Researcher: The target is a dehydrogenase (DH) domain-containing protein from Actinomadura rubrisoli.

Target sequence: MGKGNEAGEAGMSERFDGSEHPHAYPLLYALGNALDRRGFTTSVGARAVTVARRGDVSLRTQTITCKPRPIDGDRLWFFDALGEPIAQADHVIDAAVIIAADLAPRDVATGGEL

Starting minibinder: SRWGIRGMTVEEMVAEFKRLSPEEREAFLEELLDVGLDPNDLAKALWIITASASPEERENIFRVLERKRAAQ

Computed backbone of the complex, before any changes:
């Protein structure tokens, strides 16, 4: 995954305020769609996707960002709320699987998938 | 569908987008977003399309994306 055009654009919008990579939104959008298909409720913004499992009474959420990873040649990666890397941003299915596992029901260890 | 996007590779999607008029590009994006693409392909197509776009075209693309999410 390469880089897009650098932001020499006039004016900063909320989608490009300089705190995120200029092309993060399309990748976050794709992640949001993948999570929607896996039974999550998502809110896709310019800087992050906020995600929660539908019907999860614990109301746990995760916030996912997208930015260059310095130790991986500045390739775009998704990161969790703690800043830990999840997956390369063009590996959206891998990211969705990892996020889904993180948000799995915690009190159901055996006997079934809900 | 107007373009048969489900049968296209990412490279074909990008090439078609670049051939289209501005009005057609908006309709193409809407079909691309509705067709249920593999998430990895969607990410690649959107990234490449936005990376090669002028600032004005990028804003138009983002408006379409935001509109589709709001309609969900």

Modeller: All structures and effects on binding here are a prediction model's presumably reasonable guesses, not measurements.

Researcher: What does Leu33→Met + Arg58→Glu do to the binder? Leu33 rests against the target's Tyr29, and Arg58 against its His23.

Modeller: The pair is predicted to destabilize the complex greatly. No reliable binding arrangement emerges, so contacts cannot explain why. The starting design stays.

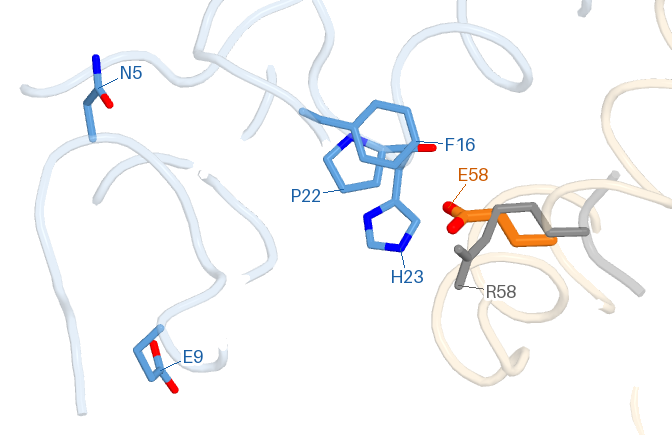
Arg58→Glu near target Pro22 and His23, with the old side chain gray, the new one orange and target residues blue. Each close-up shows one of several predicted models, with close polar atoms joined by dashes; the discussion ignores those that don't recur across predictions.

Researcher: How about Arg58→Trp + Glu66→Asn? Arg58 touches target His23, while Glu66 meets target Tyr25 and forms a salt bridge with Arg15.

Modeller: This mutant underperforms in silico. Trp58 hydrogen-bonds to the target's Pro22 backbone and Asn66 to its Tyr25, but the salt bridge goes. Binder Phe62 also leaves target Phe16, and binder Arg69 loses hydrogen bonds. Those losses may outweigh the gains.

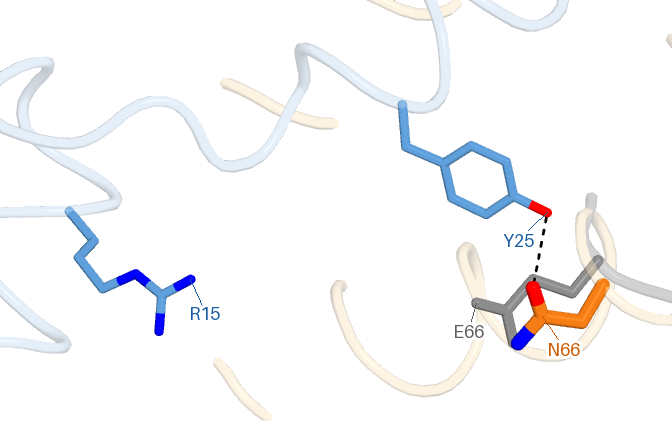
Glu66→Asn beside target Arg15 and Tyr25.

Researcher: And Leu37→Thr + Leu46→Val? Leu37, in a loop, hydrogen-bonds through its backbone to target Arg37. Leu46, in helix 3, grazes target Pro26 and Tyr29.

Modeller: It is far less likely to bind, by the model, and has no dependable placement. Both new side chains branch near the backbone, which might strain the loop or helix.

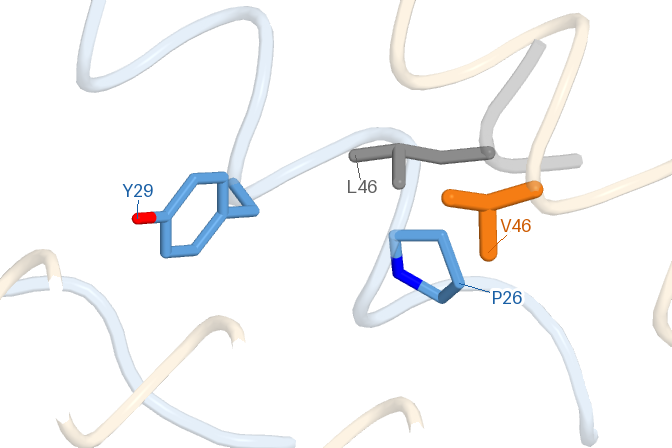
Leu46→Val overlaid on the earlier design's pose, near target Pro26 and Tyr29.

Researcher: What about Phe62→Leu + Arg69→Lys in helix 4? Phe62 sits against target Phe16, Tyr25 and Pro26. Arg69 touches target Tyr29 and Val44, hydrogen-bonds to Asn33 and Thr42, and pairs with Asp36.

Modeller: That is a poorer predicted binder. Lys69 keeps most of arginine's partners, but Leu62 reaches only Tyr25, and binder Glu66 loses its salt bridge. The aromatic patch probably prefers a ring, though neither replacement is isolated.

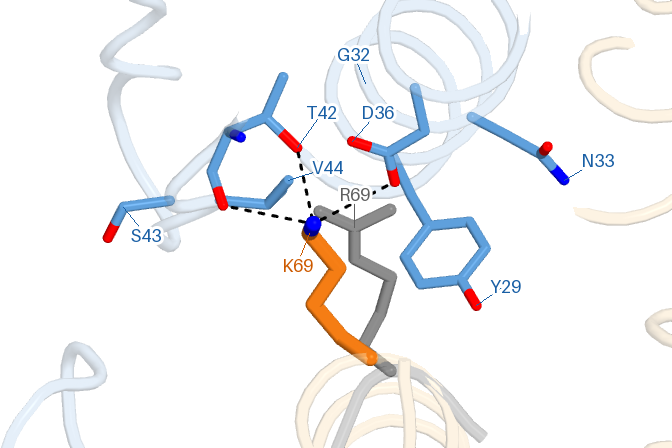
Arg69→Lys among target Tyr29, Asn33, Asp36 and Thr42.

Researcher: Take Leu37→Met + Arg69→Tyr, at the loop's backbone bond to target Arg37 and the salt bridge to target Asp36.

Modeller: The combination is predicted to be harmful. Met37 keeps the backbone bond, and Tyr69 hydrogen-bonds to the target's backbone at Thr42 and Ser43, but the binder shifts. Losing the positive charge opposite Asp36 is a plausible cause.

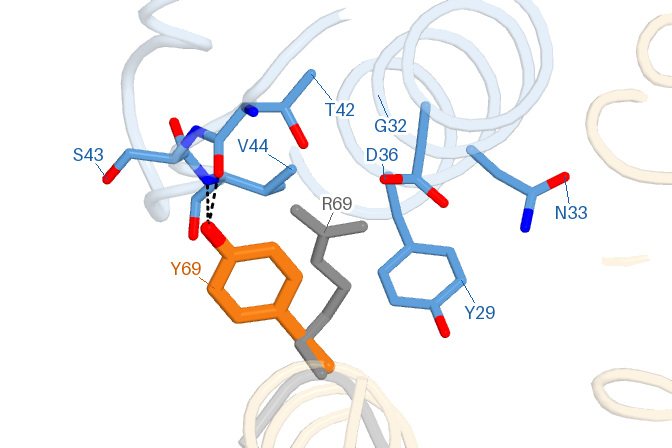
Arg69→Tyr near target Asp36, Thr42, Ser43 and Val44.

Researcher: And Phe62→Tyr + Leu65→Met? Phe62 lies on target Phe16, Tyr25 and Pro26, and Leu65 on Tyr25 and Tyr29.

Modeller: This mutant strongly outperforms in silico and becomes the best design so far. Tyr62 leaves Phe16 but keeps Tyr25 and Pro26, adding a hydrogen bond to the target's Pro22 backbone. Met65 retains both tyrosines and reaches Pro26, as does binder Leu46. The hydroxyl may anchor the ring while flexible methionine fills space nearby, but the credit cannot be divided.

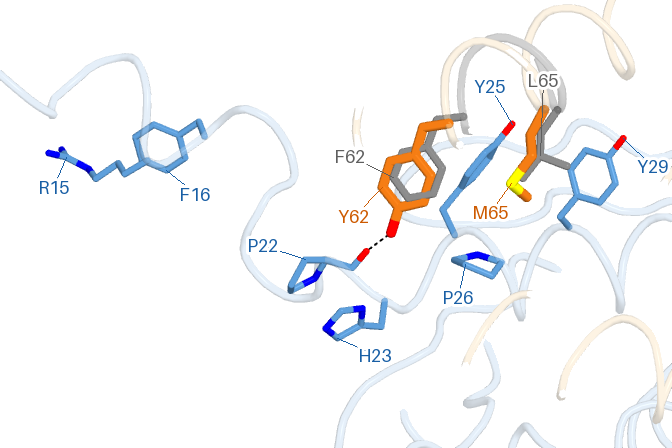
Phe62→Tyr + Leu65→Met against target Pro22, Tyr25, Pro26 and Tyr29.

Researcher: With those carried forward, what does Leu33→Trp + Asp38→Met do? Leu33 contacts target Tyr29 from helix 2, and loop residue Asp38 skims target Ile93.

Modeller: Binding becomes much less likely, by the model, which finds no convincing arrangement. Tryptophan may be too bulky, or aspartate may be needed to cap helix 3.

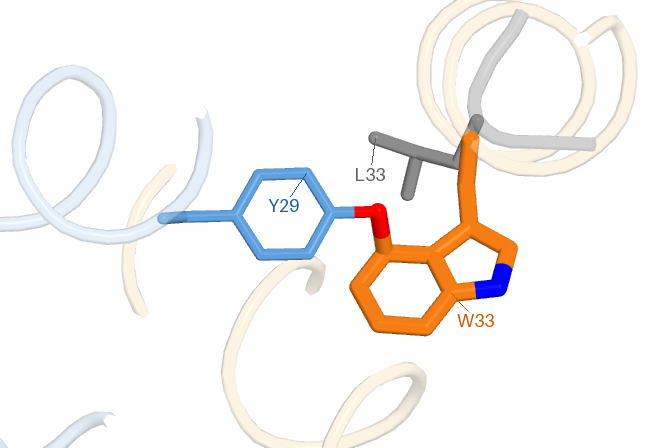
Leu33→Trp beside target Tyr29.

Researcher: Consider Leu33→Thr + Asn40→Gln. Leu33 meets target Tyr29, and Asn40 hydrogen-bonds to the target's backbone at Val92 and Ile93.

Modeller: It is a much poorer predicted binder. Thr33 still touches Tyr29, but Gln40 trades those bonds for one to the backbone of target Asp90. Its extra carbon probably carries the amide past the spot asparagine fits.

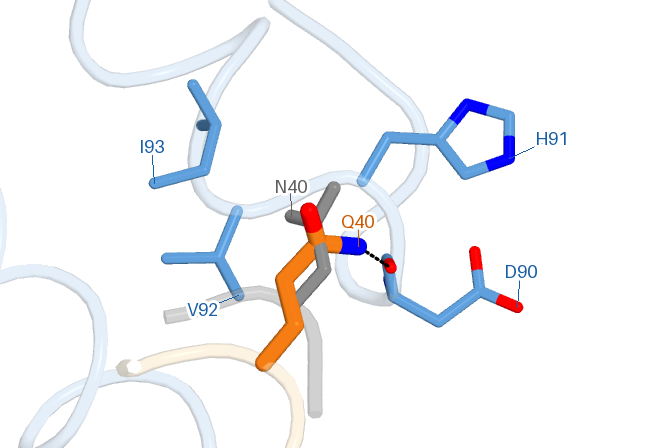
Asn40→Gln near target Asp90, Val92 and Ile93.

Researcher: How does Leu33→Ala + Leu46→Met fare? These leucines lean on target Tyr29 and Pro26, respectively.

Modeller: It underperforms badly in silico. Met46 spans Pro26 and Tyr29, but Ala33 hardly reaches Tyr29, and binder Thr50 leaves Pro26. Methionine's reach apparently cannot make up for the lost packing.

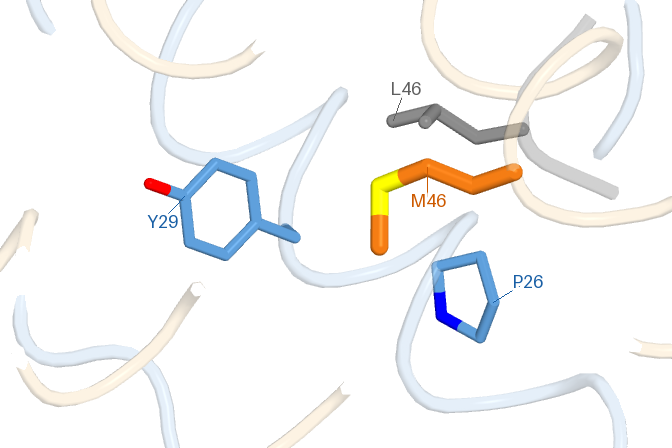
Leu46→Met beside target Pro26 and Tyr29.

Researcher: What about Asn40→Phe + Thr50→Phe in helix 3? Asn40 bonds to target Val92 and Ile93, and Thr50 touches target Pro26.

Modeller: Together they are predicted to be very harmful, leaving no trustworthy placement. Phenylalanine cannot supply asparagine's hydrogen bonds, and either ring might crowd the interface.

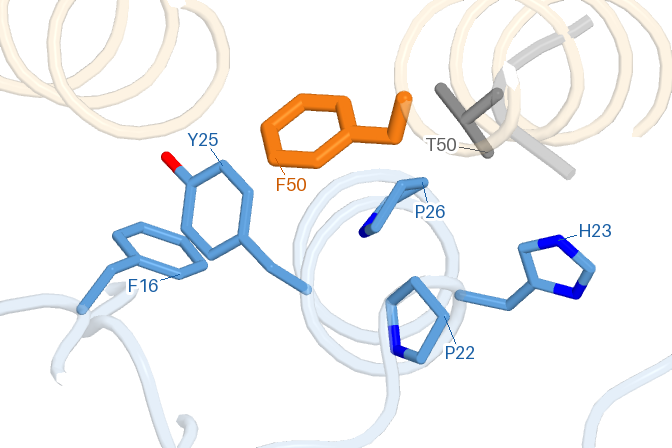
Thr50→Phe near target Pro22, His23 and Pro26.

Researcher: And Leu46→Ile + Thr50→Glu, where both original residues contact target Pro26?

Modeller: Severe destabilization of the complex is predicted, with no reliable contacts to inspect. A charge beside nonpolar proline could be costly, and isoleucine's branching may fit poorly.

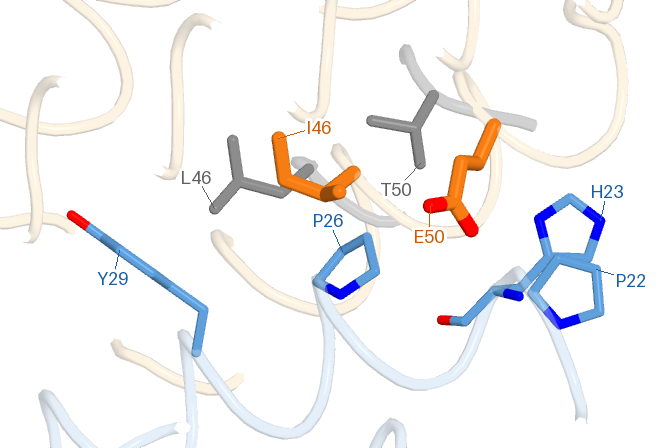
Leu46→Ile + Thr50→Glu around target His23, Pro26 and Tyr29.

Researcher: Take Asn40→Glu + Tyr62→Ser. Both original residues hydrogen-bond to the target's backbone, Asn40 at Val92 and Ile93, Tyr62 at Pro22.

Modeller: By the model, this mutant is far less likely to bind, and its position is uncertain. Glutamate lacks the amide's hydrogen-bond donor and serine lacks tyrosine's ring and reach, so both anchors may fail.

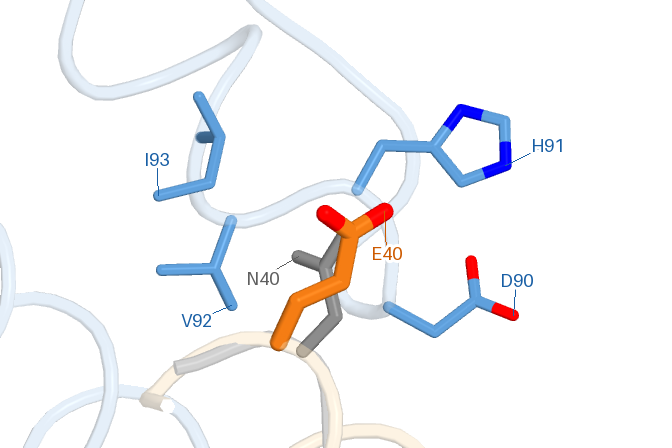
Asn40→Glu near target Asp90, Val92 and Ile93.

Researcher: How about Ala43→Gly + Thr50→Ala? Ala43 lightly brushes target Leu27, Ala30, Ala89 and Val92, while Thr50 rests on Pro26.

Modeller: The pair is predicted to stabilize the complex, giving the best design so far. Gly43 just grazes target Pro26, Leu27 and Ala30, and Ala50 skims His23 and Pro26. Binder Arg69 loses its hydrogen bond to target Asn33. These contacts don't explain the gain, though smaller residues might let helix 3 settle more comfortably.

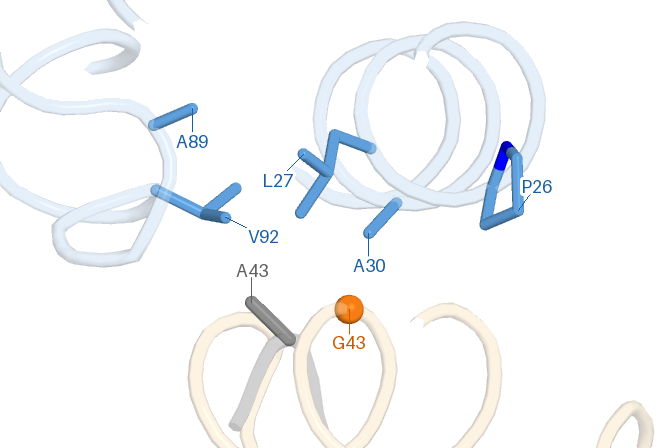
Ala43→Gly among target Pro26, Leu27, Ala30 and Val92.

Researcher: Keeping those too, what does Leu37→Gly + Leu42→Ser do? Leu37's backbone bonds to target Arg37, and Leu42 lies against target Ala30 and Asn33.

Modeller: It makes a far poorer predicted binder, without a credible docking position. Removing both leucines may loosen the loop and strip away nonpolar packing.

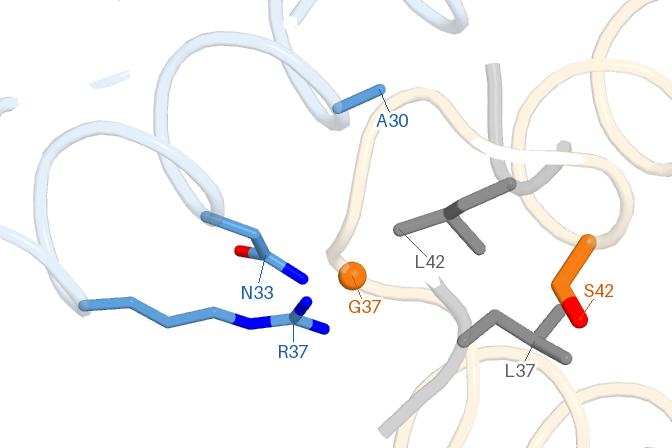
Leu37→Gly + Leu42→Ser overlaid on the earlier design's pose, near target Ala30, Asn33 and Arg37.

Researcher: And Leu33→Arg + Leu42→Tyr? Leu33 contacts target Tyr29, and Leu42 target Ala30 and Asn33.

Modeller: That mutant underperforms greatly in silico and cannot be placed reliably. A partly buried charge or an oversized ring against the target's helix could be responsible.

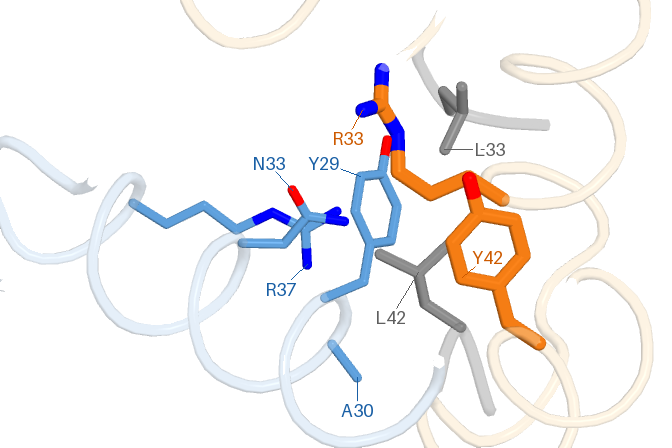
Leu33→Arg + Leu42→Tyr beside target Tyr29, Ala30 and Asn33.

Researcher: What about Gly36→Gln + Tyr62→Gln? Gly36 brushes target Arg37, while Tyr62 touches target Phe16, Tyr25 and Pro26 and bonds to Pro22.

Modeller: These replacements are predicted to be very harmful, and no clear arrangement emerges. Losing the ring is a likely contributor, though the loop may also need glycine's flexibility.

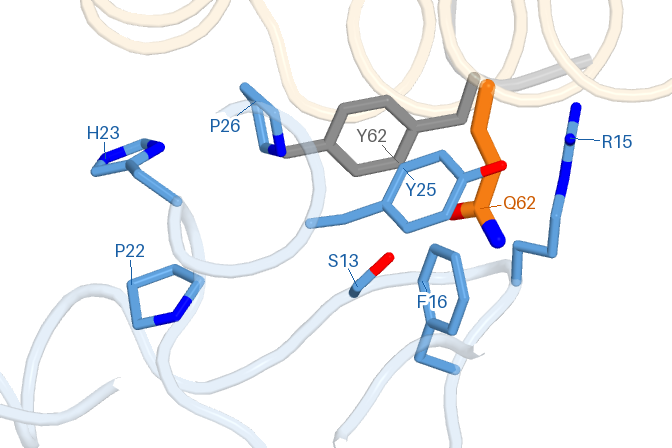
Tyr62→Gln overlaid on the earlier design's pose, near target Phe16, Pro22, Tyr25 and Pro26.

Researcher: Which design is best overall?

Modeller: The one carrying Ala43→Gly + Thr50→Ala + Phe62→Tyr + Leu65→Met. It is a far better predicted binder than the start, with a confidently modelled interface.

Final sequence: SRWGIRGMTVEEMVAEFKRLSPEEREAFLEELLDVGLDPNDLGKALWIIAASASPEERENIYRVMERKRAAQ

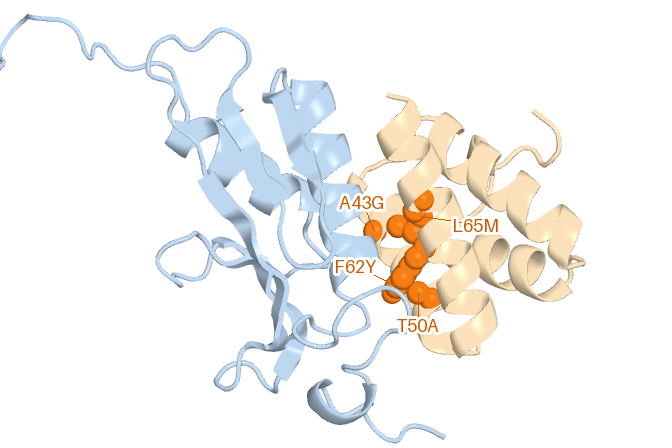
The whole final complex, with the target pale blue, the binder pale orange and side chains that differ from the start as orange spheres.

Researcher: What does this target want from a binder?

Modeller: The predictions favor an interface carried by helices 3 and 4. On helix 4, that means tyrosine at 62, covering target Tyr25 and Pro26 while bonding to Pro22; a flexible nonpolar residue at 65, against target Tyr25 and Tyr29; and arginine at 69, facing target Asp36 and Thr42.

On helix 3, they favor asparagine's short amide at 40 for the target's Val92 and Ile93 backbone, leucines at 42 and 46, and small residues at 43 and 50. Binder Pro39 and Trp47 also make contact, but are never varied. Elsewhere, binder Leu33 covers target Tyr29, and the loop backbone at 37 holds target Arg37.

The predictions argue against removing the ring at 62 or the charge at 69, lengthening 40, adding bulk or charge at 50, and replacing the leucines at 33, 37, 42 or 46. Every mutant pairs two replacements, so each single-position preference remains an inference.